# A helical minibinder against the ribonucleotide reductase alpha subunit

A phenylalanine projects from a target helix at the center of this site, with other nonpolar side chains beside it and many acidic ones around the rim. The target is the alpha subunit of class Ia (aerobic) ribonucleotide reductase, possibly just one domain of it, and the binder was an 82-residue miniprotein.

Target sequence: MLPNKEDWSFVCDLSSMNLVKYDEWKHTDAVETLVYFLDAVMSEFIRDLESLRDSKEKDKQEAFKFMERAYNFSVENRALGIGVLGYHSYLQSKLIPFESIKASQINEEIFKLLKEKTYKASEQLAKLYGEPSILKGYGRRNSCLMAVAP

Starting binder: GVDELEELLDELESAFKSNDEDFSTLMSWARKLLIKMREVEEETDDEEEKERIKNLIKRLMRLVMKIVKKYLFDDDDDDDDH

Predicted structure:
């Protein structure tokens, strides 16, 4: 994560989708826009680390050494980690029991929509800026888009 | 150039504050402006320009968050008035 706390607090807010408001954002391009901006943050992170690596100042070169594994992973993968929160609150607002078939169907709908929107944005970004090394030929910008994994 | 990017960002912010445009239009403009900012940042050899563009990208991200909060998360909820 980049060192400027104030400047990146907005990134943390953008990196988590509040499912309480799912009905408000599900038909908008908010998720796609989030991916565009998170990818830009990734590129600035990589650029900042390259500046440390290429600096003549010893302390900056040492800082890069601490970050070298993160740098290499970021360049190779460009992995994003969009999270979700508020799922239980969303179900409560709809009076849907957590363990019901209806809740399971909503879960599938939400994550299918998130996958579709995030992959669409990542494919567009790959056309604009290229694929990272691990994804050459696959047409995506980011090896991972969601923090939730099976 | 960088002065043009700043002017476009000012225009987007003005459009947001005036309520003249809907959410999808504002988000589309923000993404297009981000693409332009990233393009100019890559093309310039001037480190001062790169730093100015980096700061413009941060300002744009903060503006996008304000737009998202206004249109999608309703900052006017009763809970916001504690």
């Amino acid at each position: 994560m980049l060192p400027n706390k104030e400047d990146w607090s907005f990134v943390c807010d953008l990196s988590s989708m509040n499912l309480v408001k799912y009905d408000e954002w599900k038909h908008t391009d908010a998720v796609e826009t989030l991916v565009y901006f998170l990818d830009a943050v990734m590129s600035e992170f990589i650029r900042d680390l390259e500046s440390l690596r290429d600096s003549k100042e010893k302390d900056k070169q040492e800082a890069f050494k601490f970050m070298e594994r993160a740098y290499n992973f970021s360049v190779e993968n460009r992995a994003l980690g969009i999270g979700v929160l508020g799922y239980h609150s969303y179900l409560q607002s709809k009076l849907i029991p957590f363990e019901s078939i209806k809740a399971s169907q909503i879960n599938e709908e939400i994550f299918k929509l998130l996958k579709e929107k995030t992959y669409k944005a990542s494919e567009q970004l790959a056309k604009l800026y290229g694929e990272p090394s691990i994804l050459k030929g696959y047409g995506r910008r980011n090896s991972c888009l969601m923090a939730v994994a099976p | 150039g960088v002065d043009e990017l700043e002017e476009l960002l000012d225009e987007l912010e003005s459009a947001f504050k005036s309520n003249d445009e809907d959410f999808s239009t504002l988000m589309s403009w923000a993404r297009k402006l981000l693409i332009k900012m990233r393009e100019v940042e890559e093309e310039t050899d001037d480190e001062e320009e790169k730093e100015r563009i980096k700061n413009l990208i941060k300002r744009l991200m903060r503006l996008v968050m304000k737009i998202v909060k206004k249109y999608l998360f309703d900052d006017d909820d009763d809970d916001d008035d504690h």

All structures and outcomes below were computed, and none was confirmed by experiment.

The central phenylalanine, target Phe37, lay against binder Ala30 and Leu34 of helix 2 and Leu60, Met61 and Val64 of helix 3. In each trial, a script made swaps in the best binder so far, called the template, and the variant was compared with it.

## The central patch and its charged flanks

Trial 1 combined p.Met27Ile/p.Arg38Gln/p.Leu72Val. Met27 had touched target Thr33, and Leu72 target Trp25. Arg38 had lain along target Ala40 and Tyr129, with a salt bridge to Asp39 and a hydrogen bond to Ser43. Predicted binding was far weaker, and the template stayed. The variant could not be placed reliably on the target. Glutamine cannot form a salt bridge, but any of the swaps could have been responsible.

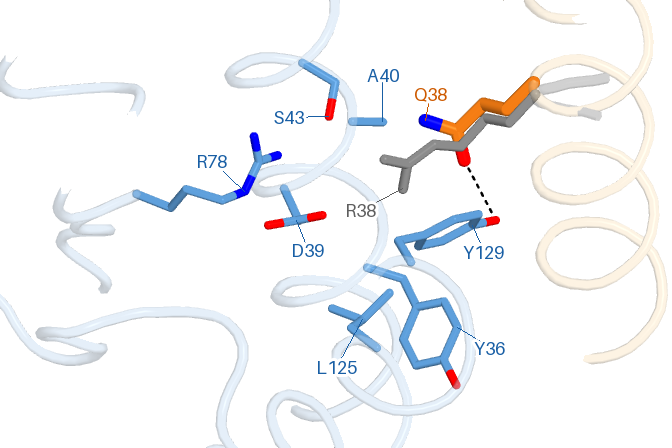
The p.Arg38Gln swap near target Asp39, Ser43 and Tyr129, with the old side chain gray, the new one orange and target residues blue. The close-ups each come from a single predicted structure, whose polar contacts are dashed; some don't hold up in repeat predictions, and the text doesn't count them.

In trial 2, p.Glu41Trp/p.Lys58Met replaced the salt-bridge partners of target Arg47 and Asp7, respectively. The modelled interface deteriorated sharply, and the pair was dropped. No dependable arrangement emerged, perhaps because nonpolar side chains left those target charges uncompensated.

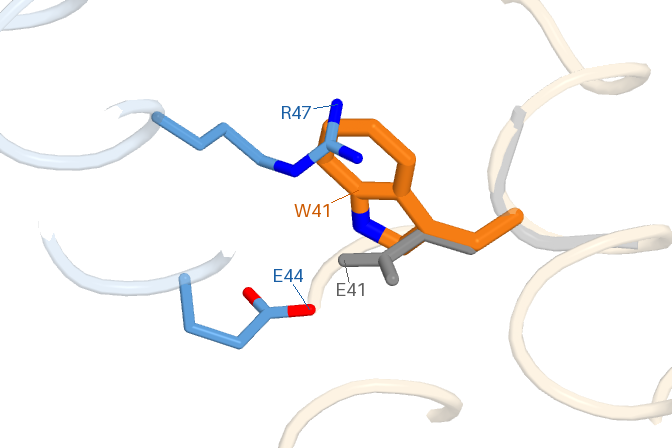
The p.Glu41Trp swap near target Glu44 and Arg47, overlaid on the earlier design's pose.

Trial 3 introduced p.Ile35Gly/p.Lys58Phe, where Ile35 had touched target Leu128 and Lys58 had paired with target Asp7. The swaps were predicted to diminish binding greatly and were discarded. With the docking uncertain, chemistry offers only possibilities: glycine tends to destabilize helices, and phenylalanine is a poor partner for aspartate.

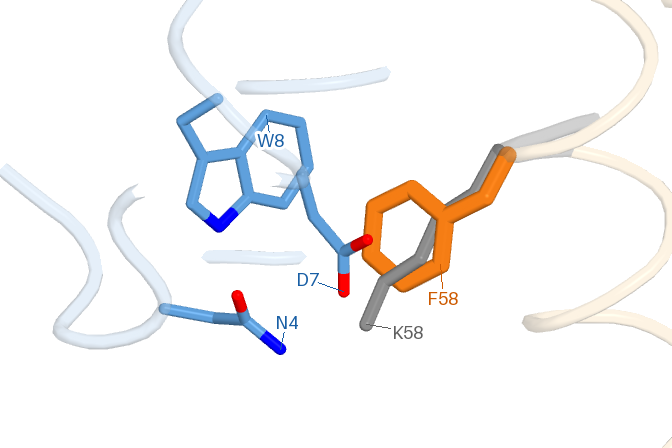
The p.Lys58Phe swap near target Asn4, Asp7 and Trp8, overlaid on the earlier design's pose.

Trial 4 made p.Leu34Val/p.Val64Ala/p.Tyr71Phe. Leu34 had nestled among target Tyr36, Phe37 and Ala40, Val64 had met Phe37, and Tyr71 had grazed target Glu24. Much weaker predicted binding left the template unchanged. The variant found no convincing position, and shortening both side chains beside target Phe37 may have hollowed out the core.

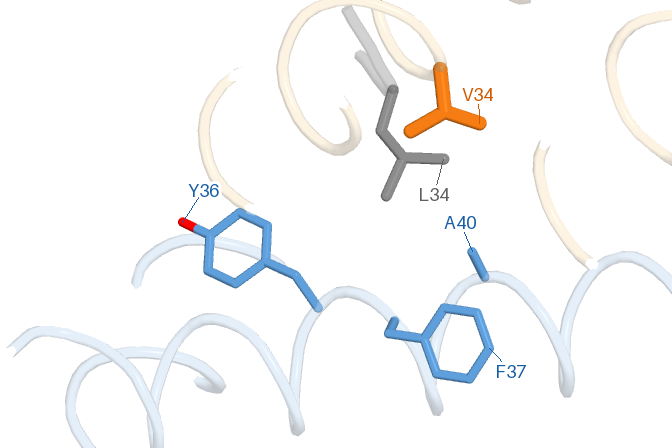
The p.Leu34Val swap beside target Tyr36, Phe37 and Ala40.

Trial 5, p.Leu34Phe/p.Arg62Val, changed the same leucine along with Arg62, which had touched target Phe10 and paired with Asp7. The modelled interface deteriorated badly, and neither swap was kept. Placement was again unreliable. A rigid ring might fit the leucine's space poorly, though the loss of charge could also have mattered.

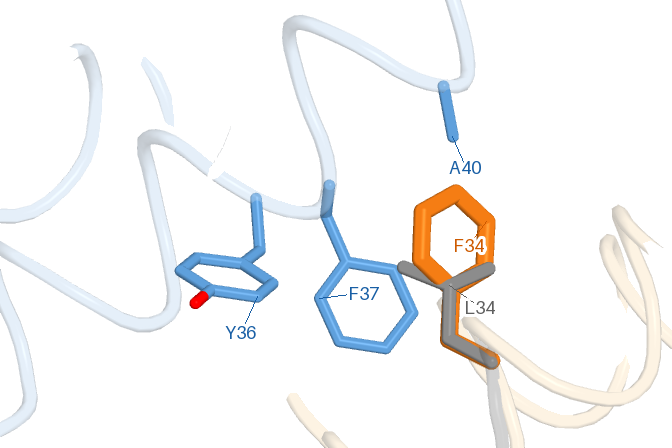
The p.Leu34Phe swap beside target Tyr36, Phe37 and Ala40, overlaid on the earlier design's pose.

In trial 6, p.Arg31Ala/p.Leu34Met paired another replacement of that leucine with a change at Arg31. This arginine had lain along target Thr33 and Tyr36, hydrogen bonding to Thr33 and forming a salt bridge with Asp29. Predicted binding was much weaker, so the template stood. No trustworthy complex resulted. Methionine resembles leucine, which makes the truncated arginine the likelier cause.

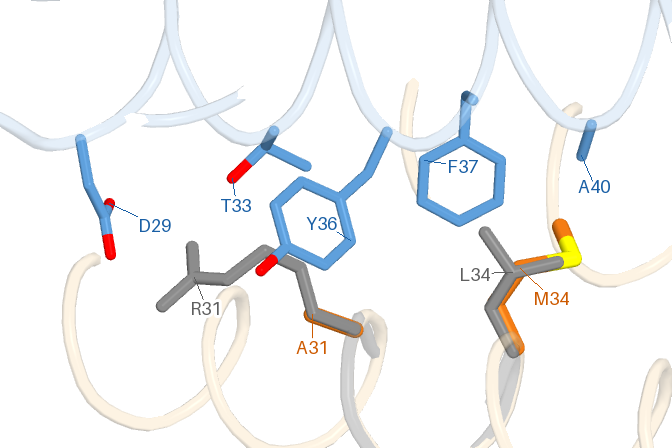
The p.Arg31Ala/p.Leu34Met swaps near target Asp29, Thr33, Tyr36 and Phe37, overlaid on the earlier design's pose.

Trial 7 applied p.Arg38Pro/p.Glu47Pro/p.Phe73Met. Arg38 had engaged the pocket around target Asp39, Glu47 had made no lasting contact, and Phe73, in the loop after helix 3, had touched target Asn18 and Lys21. The set was predicted to diminish binding severely and was rejected. Its position on the target was unresolved. Proline lacks the backbone NH that helices use for hydrogen bonding, so both helices may have been disturbed.

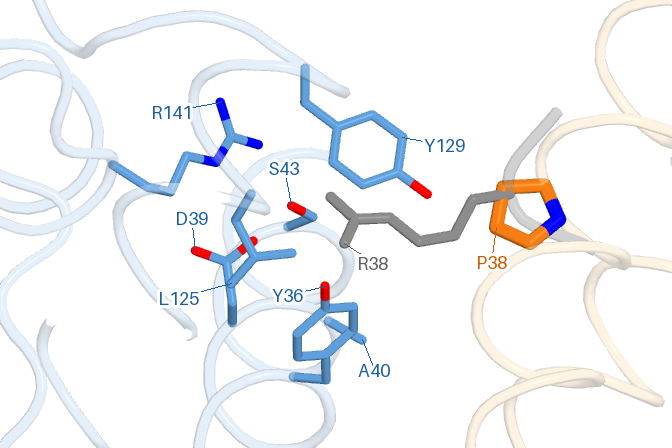
The p.Arg38Pro swap near target Asp39, Ala40, Ser43 and Tyr129.

## The rim of the site

Trial 8 brought in p.Phe23His/p.Val40Met. Phe23 had rested against target Thr28 and Ala30, while Val40 had no regular target partner. The modelled interface improved, and this variant became the template. Neither new residue made a steady contact, although binder Phe73 now reached target Met17. The contacts do not readily explain the gain.

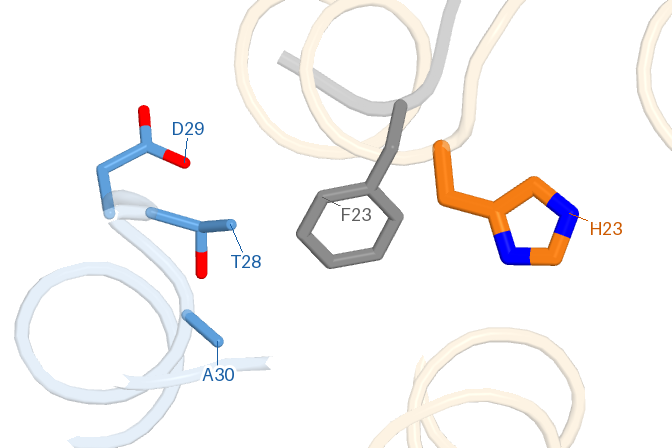
The p.Phe23His swap near target Thr28, Asp29 and Ala30.

Trial 9 tested p.Ser28Lys/p.Met65Arg. Ser28 had been free of steady contacts, and Met65 had touched target Asp13 and Leu14. Predicted binding was far weaker, and the pair was set aside. Lys28 met target Asp29, while Arg65 touched target Phe10, hydrogen bonded to Ser9 and paired with Asp13. Elsewhere, binder Ser24 reached target Thr28, but Met27 lost target Ala30 and Lys58 lost its bridge to target Asp7. Attractive local contacts may have come at the expense of the overall fit.

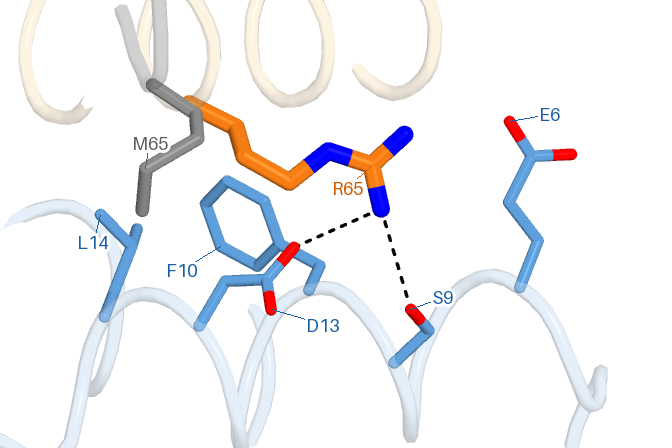
The p.Met65Arg swap among target Ser9, Phe10, Asp13 and Leu14.

In trial 10, p.Leu72Val/p.His82Asn altered a leucine touching target Trp25 and Ala30, and a terminal histidine with no consistent partner. The modelled interface deteriorated greatly, leaving the template in place. Val72 kept Trp25 but lost Ala30, and Asn82 made no steady contact. Valine's shorter reach is a plausible cause, though that swap was never tested alone.

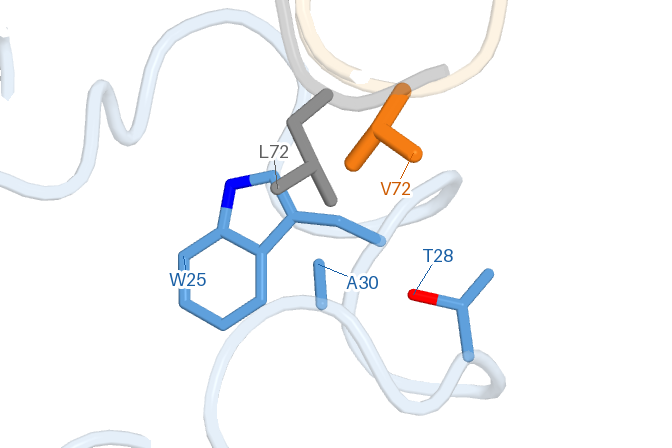
The p.Leu72Val swap near target Trp25, Thr28 and Ala30, with the old binder superimposed on the new pose.

Trial 11 combined p.Arg31Leu/p.Glu41Pro/p.Lys54Met, at residues that had formed salt bridges with target Asp29, Arg47 and Asp48, respectively. The swaps were predicted to diminish binding drastically and were abandoned. The variant could not be docked with confidence. Lost charge pairing, a proline in helix 2, or both could account for this.

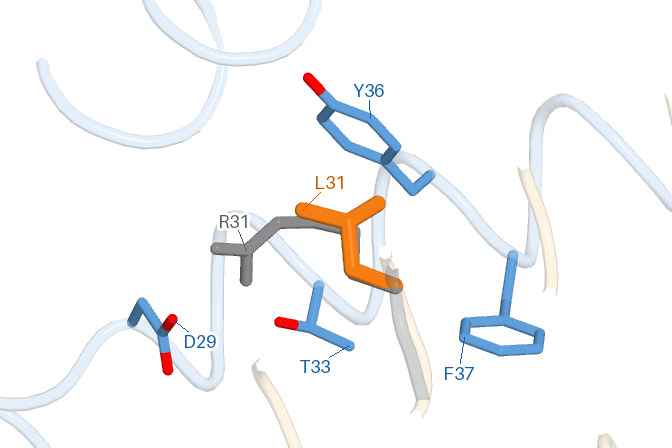
The p.Arg31Leu swap near target Asp29, Thr33 and Tyr36, overlaid on the earlier design's pose.

## The surface around target Ala30 and Phe10

Trial 12 made p.Met27Val/p.Lys58Arg/p.Val68Tyr. Met27 had touched target Ala30 and Thr33, Lys58 had paired with target Asp7, and Val68 had only brushed target Leu34. Predicted binding was stronger, and all three swaps entered the template. Val27 kept Thr33, while Tyr68 covered target Ala30 and hydrogen bonded to its backbone. Arg58 bridged both target Asp7 and Glu44. Binder Ser24 gained target Thr28, and Arg31 lost its hydrogen bond to target Thr33. The longer reach of tyrosine and arginine may have helped, but the credit belongs to the set.

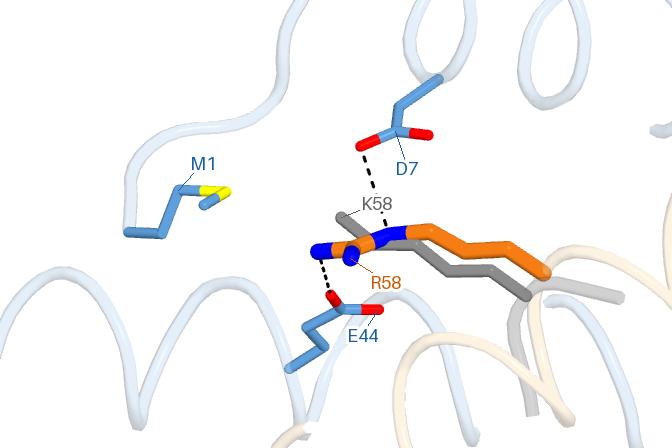
The p.Lys58Arg swap near target Met1, Asp7 and Glu44.

In trial 13, p.His23Lys/p.Arg62Ile replaced a histidine that skimmed target Glu24 and Thr28 and an arginine resting on target Phe10. Predicted binding was essentially unchanged, and the template was retained. Lys23 grazed Glu24, and Ile62 still touched Phe10, suggesting that a nonpolar side chain could serve there in this template.

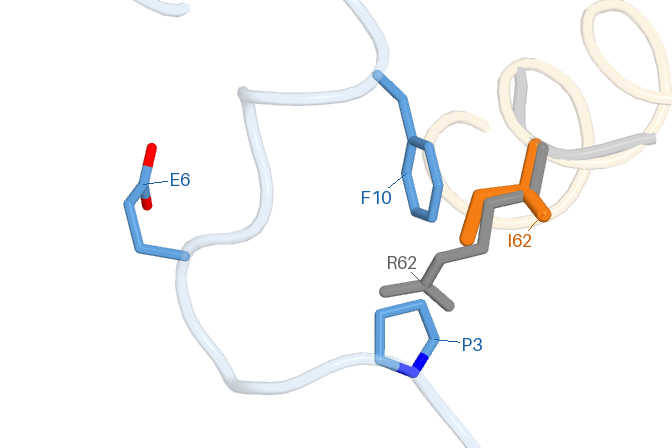
The p.Arg62Ile swap near target Pro3, Glu6 and Phe10.

Trial 14 introduced p.Ser28Arg/p.Ala30Ile/p.Tyr68Ile. Ser28 had lightly contacted target Asp29, binder Ala30 had faced target Phe37, and Tyr68 had bonded to the backbone of target Ala30. The modelled interface deteriorated steeply, and the swaps were dropped. No reliable placement was found. Isoleucine may have crowded the core at position 30, and at 68 it could not supply tyrosine's hydroxyl.

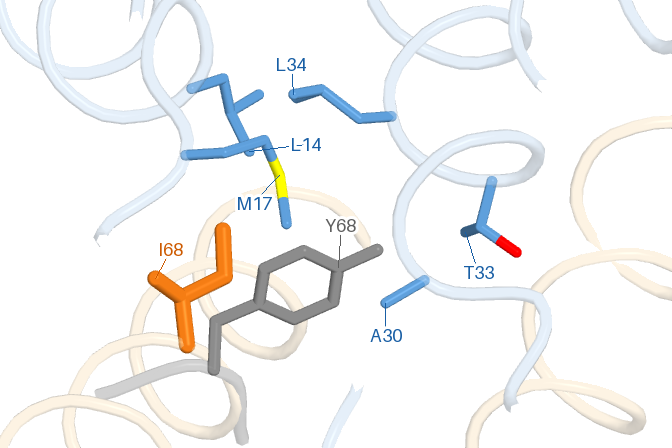
The p.Tyr68Ile swap near target Leu14, Met17 and Ala30, overlaid on the earlier design's pose.

## The edges along both helices and the loop

Trial 15 applied p.Ile35Trp/p.Asp74Tyr. Ile35 had leaned on target Tyr36, and Asp74 had just reached target Asn18 and Lys21. Predicted binding was far weaker, so the template stayed. The variant's position was uncertain, and the large rings may have been hard to accommodate.

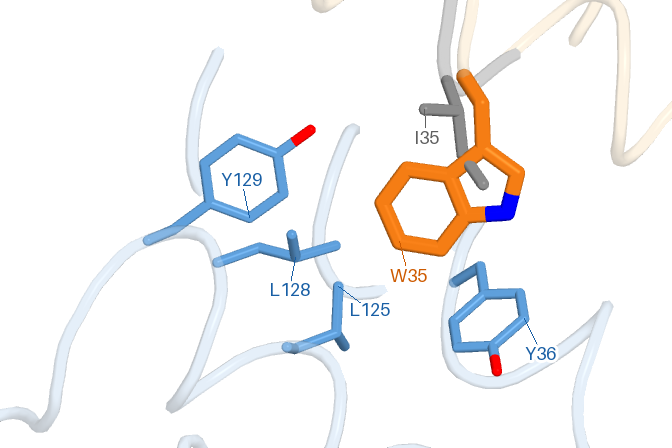
The p.Ile35Trp swap near target Tyr36, Leu125, Leu128 and Tyr129.

In trial 16, p.Trp29Lys/p.Lys54Arg changed a tryptophan with no steady target contact and a lysine paired with target Asp48. The swaps were predicted to boost binding and were carried forward. Lys29 found no lasting partner, and Arg54 traded the salt bridge for contact with the like-charged target Arg47, which binder Arg58 also approached. These contacts do not explain the improvement.

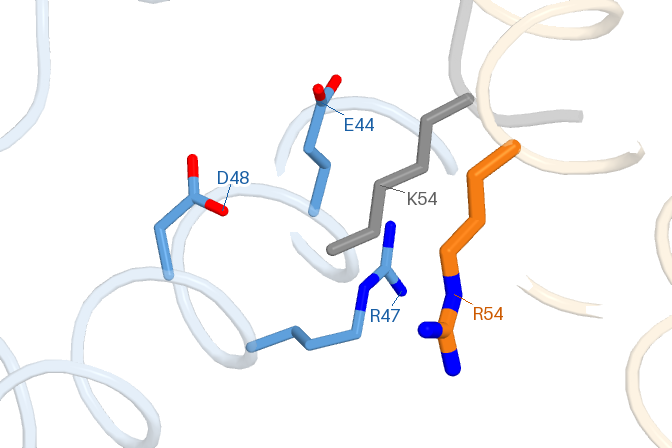
The p.Lys54Arg swap near target Glu44, Arg47 and Asp48.

Trial 17 combined p.Met65Arg/p.Phe73Gln. Met65 had touched target Phe10, Asp13 and Leu14, and Phe73 had lain against target Met17 and Asn18. The modelled interface improved, giving a new template. Arg65 kept Phe10 and formed a salt bridge with Asp13. Gln73 hydrogen bonded to the backbone of target Ser16 and, through its own backbone, to Asn18, polar contacts that plausibly suit a strand. Because p.Met65Arg also appeared in trial 9, its effect may depend on context, or the companion swaps may have decided both outcomes.

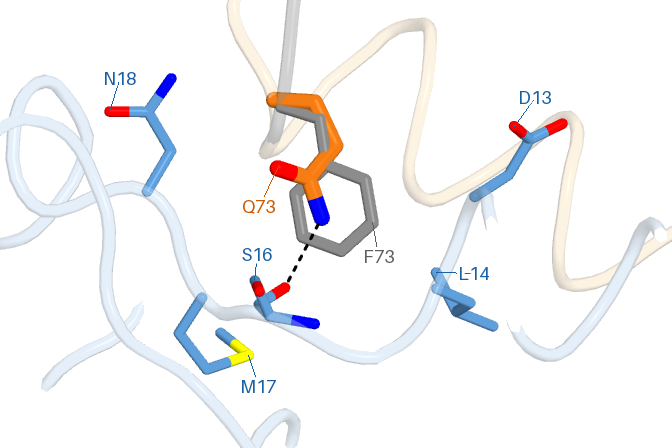
The p.Phe73Gln swap beside target Ser16, Met17 and Asn18.

Trial 18 made p.Ser28Arg/p.Leu34Met/p.Arg38Phe. Ser28 had hydrogen bonded to target Asp29, Leu34 had touched target Tyr36, Phe37 and Ala40, and Arg38 had bonded to target Asp39 and Ser43 while lying near the like-charged Arg78 and Arg141. Predicted binding held about level, and the template remained. Arg28 only grazed Asp29, Met34 kept just Tyr36, and binder Ala30 lost target Phe37. Phe38, however, settled among target Tyr36, Ala40, Leu125, Leu128 and Tyr129. Nonpolar burial and relief from repulsion may have offset the losses.

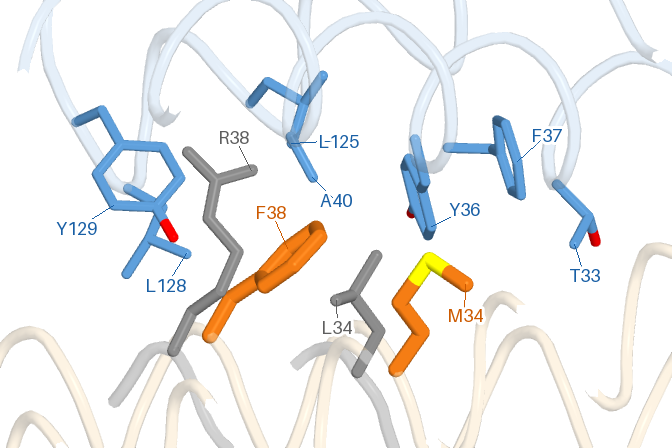
The p.Leu34Met/p.Arg38Phe swaps among target Tyr36, Phe37, Ala40, Leu125, Leu128 and Tyr129.

## The complex as a whole

The best design came from trial 17 and carried the swaps of trials 8, 12, 16 and 17. Its interface was modelled with confidence, and its predicted binding was far stronger than that of the starting binder.

Final binder: GVDELEELLDELESAFKSNDEDHSTLVSKARKLLIKMREMEEETDDEEEKERIRNLIRRLMRLVRKIYKKYLQDDDDDDDDH

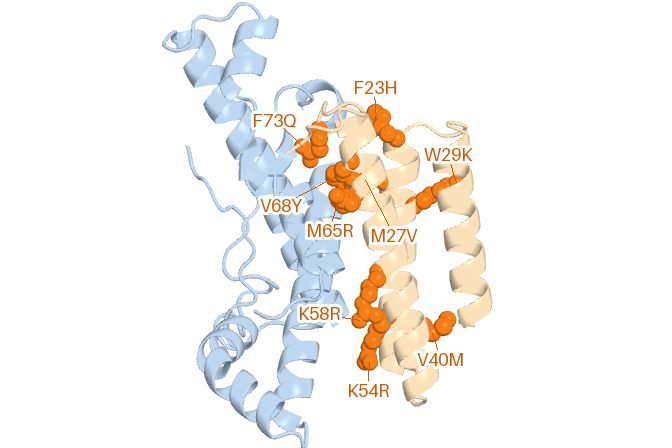
The whole final complex, with the target pale blue, the binder pale orange and side chains that differ from the start shown as orange spheres.

The predictions favored a close nonpolar fit around target Phe37, supplied by binder Ala30, Leu34, Leu60, Met61 and Val64. Toward one end, they favored tyrosine at binder position 68 against target Ala30 and Leu14, leucine at 72 against target Trp25, and glutamine at 73 along the target strand.

Around that core, the favored design matched the target's charges. Binder Arg31, Arg58 and Arg65 paired with target Asp29, Glu44 and Asp13, and binder Glu41 with target Arg47. Arg38 and Arg62 paired with target Asp39 and Glu6, although variants with phenylalanine at 38 or isoleucine at 62 held level. Position 23 tolerated polar side chains.

Swaps always came in groups, so these preferences remain inferences. The predictions disfavored variants that put proline or glycine in the helices, removed the charge at binder position 31, 41 or 58, placed large rings at 34 or 35, enlarged Ala30, or shortened the side chains facing target Phe37 and Trp25.